# Minibinder design against a NadR/Ttd14 AAA domain-containing protein

The target is a NadR/Ttd14 AAA domain-containing protein from Chloroflexota.

Target sequence: MTPAPRLPKVAIVGPCAAGKSTLAAGLRRHGFTVKEVVQEHSFVPDLWRVFFRPDVLIYLDASYTTGTRRKNLDWLERDHAEQVSRLAHARQHCNLYLPTDDLTPEQVLQRALEALGRSRSSEV

Starting minibinder: SPLSKKARLGLAVLMLALKSGLYDAFMEKNGADSFFDLSDKQVAELAKKFKGKKVDRNVSQKEAQSFVDRAEANGFDPKKATRYLEILYRAVFQ

Backbone model:
């Protein structure tokens, strides 16, 4: 019996209300080790590297309008812009950039699984 | 209470380590998945690589407190986070 290949370790970053917790839960159901890194509230540019050393960094993106609507956030556009600024290093170094404004949580999960090489086992 | 100057300078050492590529090499050599998986001795060992190196001393209290708060938000003990910053300081500056 040949042992199965180790699944990549995944870190997820992104602004508030981008859907990090939902994606993390979905990837965990598929057997991935996943850490949500709270980079958007940090003044340390590459904080995501301190708390977890991932094989894959996923940047989930959501616009100010989408994030505000999803979570009914009481915040200003400059607050979102500040989070995006704190995420600049992670965005530059991510392995997967996922804009989510027009995607359901299930569509986001399927995009992540495709990038991680999991969903293609289903043939046409 | 406010974080000490030692903790602030310790964060400056960590930020230099992250930038230098020596952090990633050290973590890989020790099989550590997070900075907080290191022992106190290993934290000091990492820091000693930067003894005599130029360190940006302009780390604010806000930046250092943010690091400790983010460590807590990511499930780590904030007292341990503070202690690790101070170990980094001592290994480089003392």
């Amino acid at each position: 019996m040949t042992p199965a290949p180790r699944l990549p370790k995944v870190a997820i970053v992104g602004p508030c209300a981008a859907g990090k917790s939902t994606l993390a839960a979905g990837l965990r159901r598929h057997g991935f080790t996943v850490k949500e890194v709270v980079q958007e509230h940090s003044f340390v540019p590459d904080l995501w590297r301190v708390f977890f050393r991932p094989d894959v960094l996923i940047y989930l993106d959501a616009s100010y309008t989408t994030g505000t609507r999803r979570k009914n956030l009481d915040w200003l556009e400059r607050d979102h812009a500040e989070q995006v600024s704190r995420l600049a290093h992670a965005r530059q170094h991510c392995n997967l950039y996922l804009p989510t404004d027009d995607l359901t949580p299930e569509q986001v999960l399927q995009r992540a699984l495709e990038a991680l090489g999991r969903s293609r086992s289903s043939e046409v | 209470s406010p974080l000490s100057k030692k903790a602030r300078l310790g964060l400056a050492v960590l930020m230099l380590a992250l930038k230098s590529g020596l952090y990633d090499a050290f973590m890989e050599k020790n099989g550590a998945d997070s900075f907080f998986d290191l022992s106190d001795k290993q934290v000091a060992e990492l820091a000693k690589k930067f003894k005599g190196k130029k360190v940006d001393r302009n780390v604010s209290q806000k930046e250092a407190q943010s690091f400790v708060d983010r460590a807590e938000a990511n499930g780590f003990d904030p007292k341990k986070a503070t202690r690790y910053l101070e170990i980094l300081y001592r290994a480089v500056f003392q």

Every structure and effect described here is a computational prediction, not a measurement.

Trial 1. With N74Y and F76M in the binder, the modelled interface deteriorates. Y74, on helix 4, reaches target E36, V37 and V38 but loses the hydrogen bond that the N74 backbone makes to target K35. M76, in the following loop, gives up the packing of F76 against target F51. Either loss could outweigh the gains, and the starting design remains the current lead.

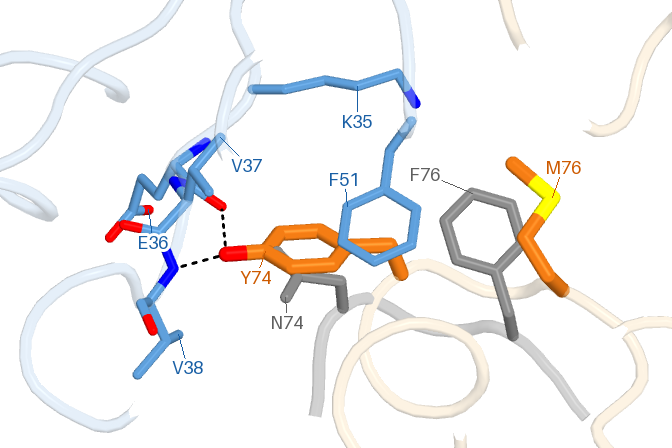
N74Y and F76M near target K35, E36, V37, V38 and F51, with old side chains in gray, new ones in orange and target residues in blue. Only one of the repeated predictions is pictured each time, with dashes for its possible hydrogen bonds; some don't hold up in repeat predictions, and the text doesn't count them.

Trial 2. The pair Y23M and A71M is computed to be strongly unfavorable. In the current lead, Y23 on helix 2 hydrogen-bonds to the backbone of target R49, and A71 on helix 4 lies against target F51. Methionine lacks the tyrosine hydroxyl and needs more room than alanine, but the model cannot place this variant reliably, so both explanations are tentative.

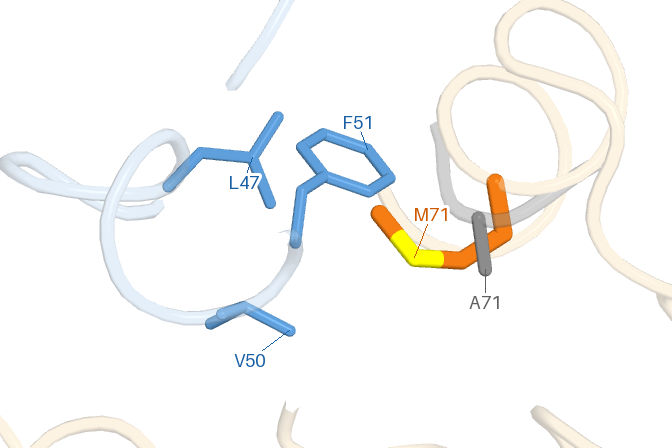
A71M with target L47, V50 and F51.

Trial 3. D33A ranks lower than the current lead. This binder loop residue keeps its backbone-to-backbone hydrogen bond with target R53, but alanine cannot form the salt bridge to target K9. The negative charge therefore appears to contribute something beyond the main-chain pairing.

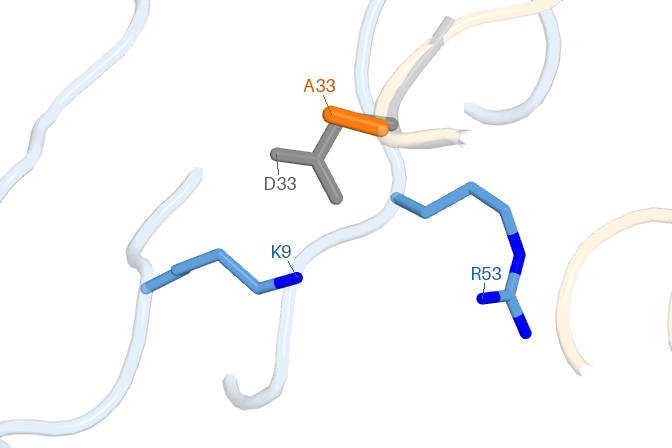
D33A with target K9 and R53.

Trial 4. M27D makes the design much less likely to bind, by the model. M27 on helix 2 rests against target R53, and the variant has no dependable docked position. An acid beside an arginine may look attractive, but the long, nonpolar methionine probably supplies packing that a short, charged aspartate cannot.

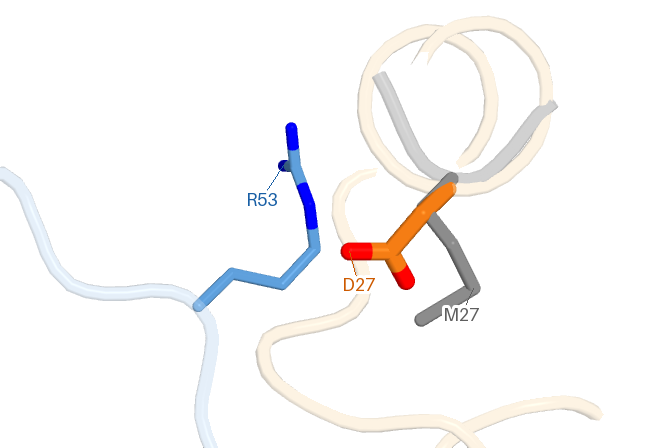
M27D beside target R53, with the variant overlaid on the earlier design's pose.

Trial 5. A71M on its own is computed to be unfavorable. The binder's placement again becomes uncertain, which suggests that there is little spare room where A71 meets target F51. The drop is smaller than in trial 2, so Y23M probably adds a cost of its own there.

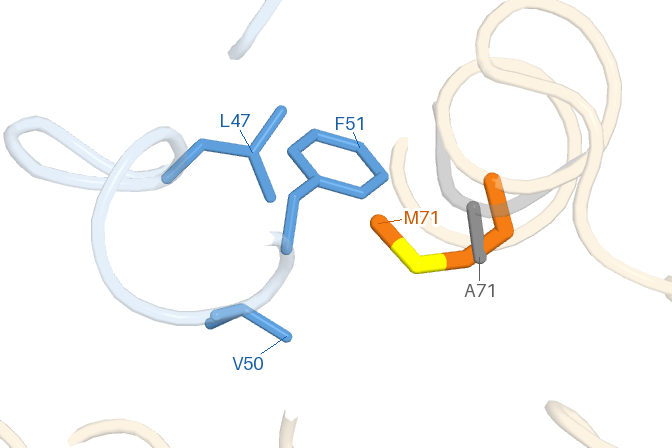
A71M with target L47, V50 and F51.

Trial 6. A73S leaves the ranking essentially unchanged. A73 on helix 4 has no consistent contact with the target, and serine only grazes target V38. A small change at the rim seems to matter little, and the replacement is not kept.

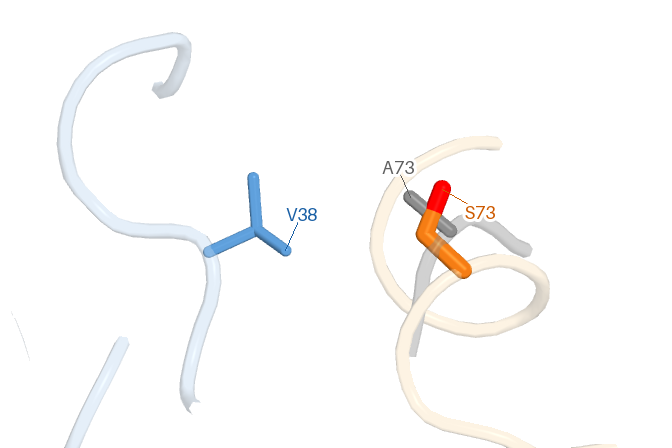
A73S beside target V38.

Trial 7. A32E together with K62F ranks lower. Loop position 32 only brushes target R53 as either residue, so the new acid gains no salt bridge. On helix 4, F62 leans on target F43 as the lysine does. Elsewhere, a few contacts appear while binder R70 loses its packing on target F51, and no single cause stands out.

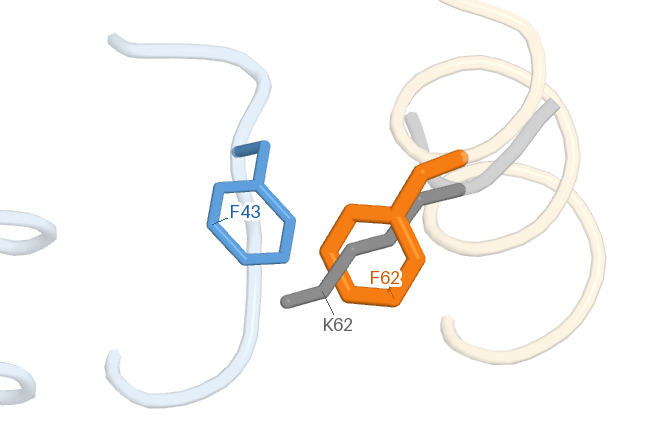
K62F beside target F43.

Trial 8. With L22N and S66N, the modelled interface improves. Position 22 on helix 2 makes no lasting target contact before or after. N66 on helix 4, like the serine, hydrogen-bonds to the backbone of target H41 and F43 and packs against F43. The longer amide may reach that exposed backbone with better geometry, but the contacts are the same and neither replacement can be credited alone. Both enter the current lead.

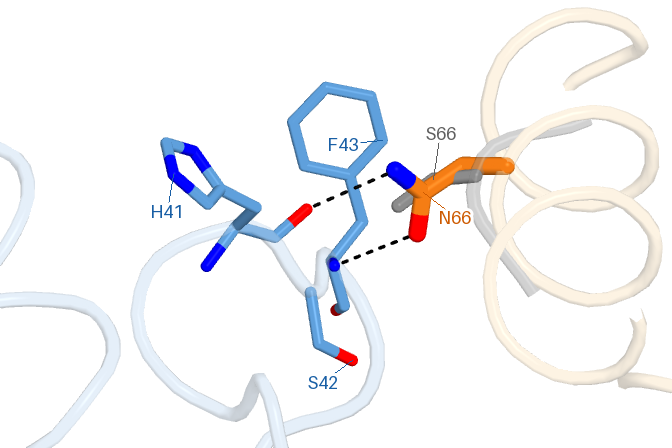
S66N with target H41, S42 and F43.

Trial 9. The combination of E63K and F76D is computed to be favorable. K63 on helix 4 lies against target F43, as the glutamate does, while D76 retains only a faint touch on target F51. Binder S34 picks up packing on target F51, and binder N66 on target S42. These shifts do not clearly explain the gain, though an aromatic ring at 76 appears dispensable. Both replacements are carried forward.

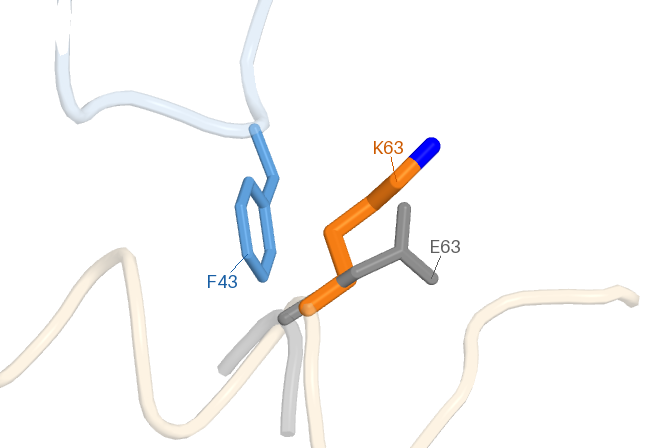
E63K beside target F43.

Trial 10. L18M with A32G is less likely to bind, by the model. L18 on helix 1 nestles against target D46, R49 and V50. Methionine keeps the backbone hydrogen bond to R49 but no longer packs on that residue, so branched leucine may fill the site better. G32 stays marginal to target R53, although a more flexible loop could also carry a cost.

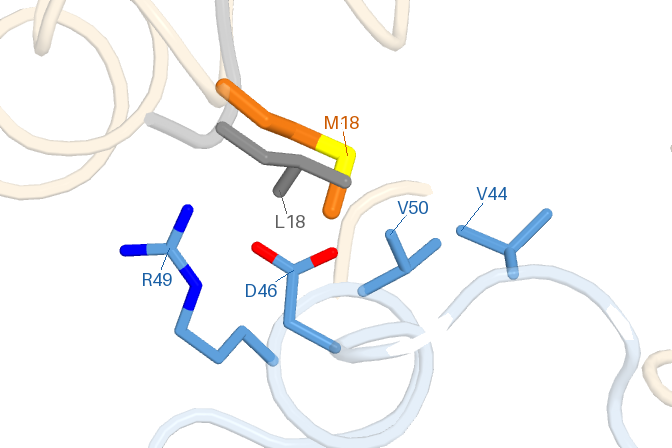
L18M with target V44, D46, R49 and V50.

Trial 11. Under M15F and E28Y, the modelled interface deteriorates sharply. Y28 on helix 2 forfeits the salt bridge between E28 and target R53. F15 on helix 1 still contacts target V44, but binder L11 loses its packing on that valine and binder L18 its packing on target R49. The lost charge pair, a bulky ring nudging helix 1, or both may be responsible.

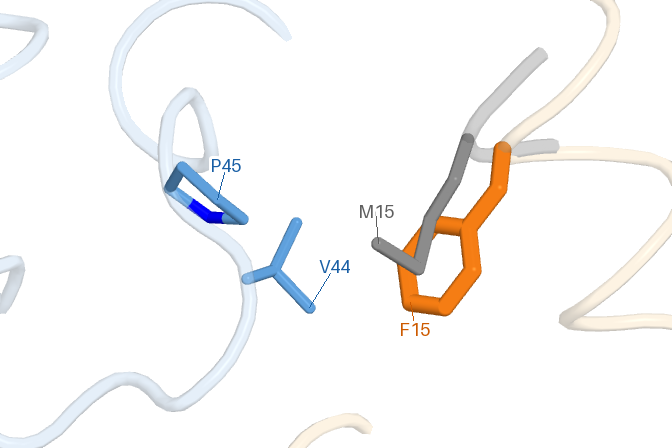
M15F with target V44 and P45.

Trial 12. R70M ranks higher. On helix 4, methionine fits against the same target residues as arginine: H41, S42, L47 and F51. It plausibly suits this largely hydrophobic patch because it offers a long, flexible chain without burying a charge. Nearby, binder K63 gains packing on target V44 and binder A73 on target V38. M70 becomes part of the current lead.

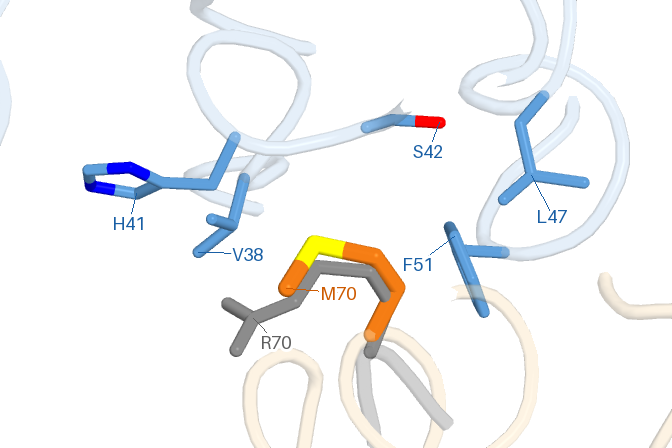
R70M with target V38, H41, S42, L47 and F51.

Trial 13. N74V is computed to be highly unfavorable. Valine preserves the packing on target V38 and F51, but both hydrogen bonds of N74 in the current lead disappear: one from its backbone to target K35 and one to the backbone of target V38. Packing alone seems insufficient here, and a beta-branched residue may also sit poorly in helix 4.

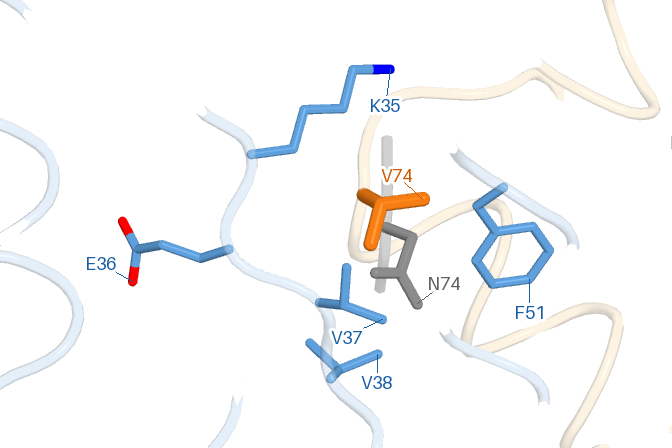
N74V with target K35, E36, V37, V38 and F51.

Trial 14. With F36Q, the design is less likely to bind, by the model. F36 in the binder's loop packs against target F51, whereas glutamine scarcely reaches it. Trading an aromatic ring for a polar amide probably weakens the hydrophobic cover over F51. Binder D33 also loses contact with target F52.

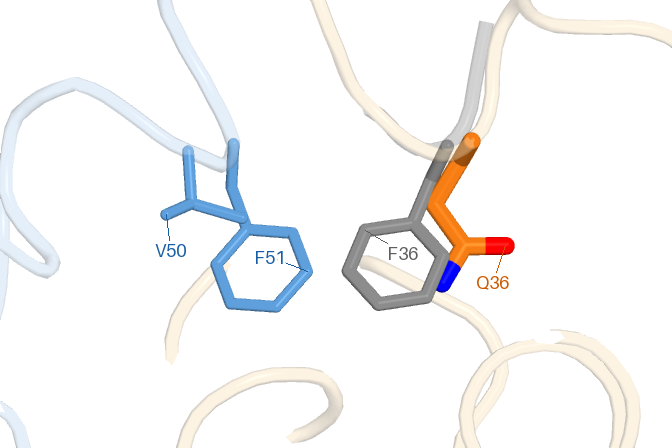
F36Q with target V50 and F51.

Trial 15. The variant carrying L18A and F35Y ranks lower. A18 keeps the backbone hydrogen bond to target R49 but loses all the leucine's packing on target D46, R49 and V50. In the binder's loop, Y35 preserves both the backbone pairing and the packing with target V50. The trimmed side chain at 18 is the likelier cause, in keeping with trial 10, though neither trial isolates it.

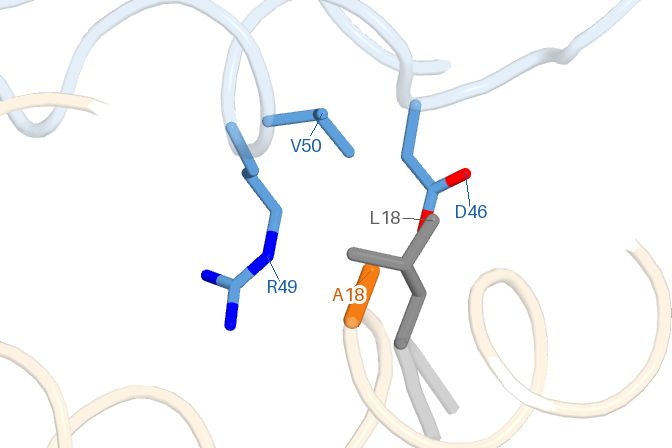
L18A with target D46, R49 and V50.

Trial 16. For F36L with N74Y, the modelled interface deteriorates markedly. L36 still meets target F51. Y74 packs on target V37 and F51 and hydrogen-bonds to the backbone of target V38, but the bond to target K35 is gone. That loss is common to every replacement tried at 74, which hints that asparagine positions this part of the helix well. The smaller side chain at 36 may contribute too.

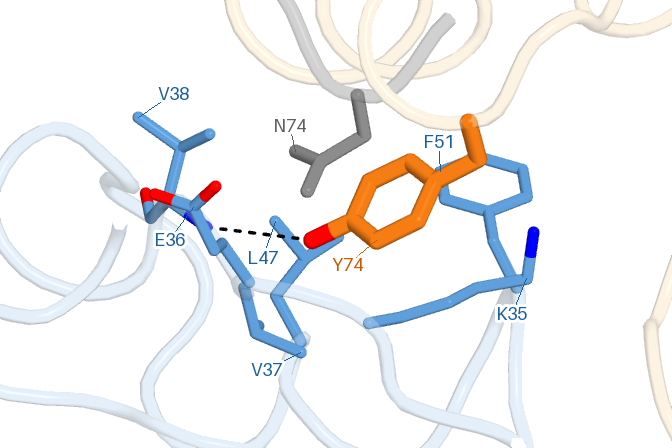
N74Y with target K35, E36, V37, V38, L47 and F51.

The best design overall is the current lead from trial 12, carrying L22N, E63K, S66N, R70M and F76D. It ranks far higher than the starting design, and its interface is predicted with confidence.

Final sequence: SPLSKKARLGLAVLMLALKSGNYDAFMEKNGADSFFDLSDKQVAELAKKFKGKKVDRNVSQKKAQNFVDMAEANGDDPKKATRYLEILYRAVFQ

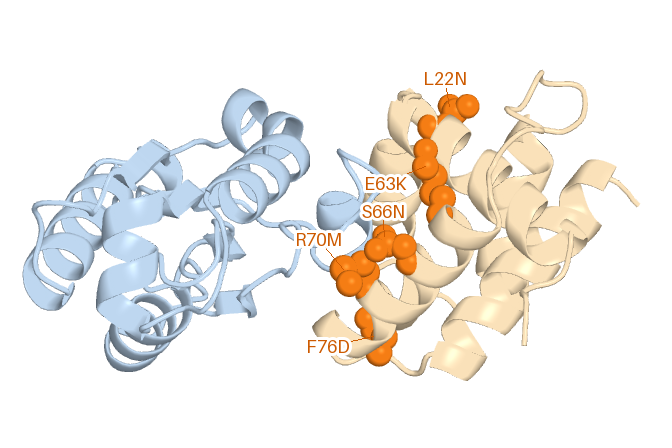
The final complex, with the target in pale blue, the binder in pale orange and side chains that differ from the start as orange spheres.

The predictions favor a binder that covers the target's hydrophobic L47, V50 and F51 with well-fitted nonpolar side chains: leucine at binder position 18, phenylalanine at 35 and 36, and methionine rather than arginine at 70, with a small alanine at 71. Around this core they favor hydrogen bonds to exposed target backbone, from binder Y23 to R49, binder N66 to H41 and F43, and binder N74 to V38. At the edge, binder D33 pairs with target K9, while binder M27 packs on target R53 with acidic residues nearby. By the model, the changes to avoid are added bulk at 71, aspartate at 27, loss of the charge at 33, glutamine at 36, and valine or probably tyrosine at 74.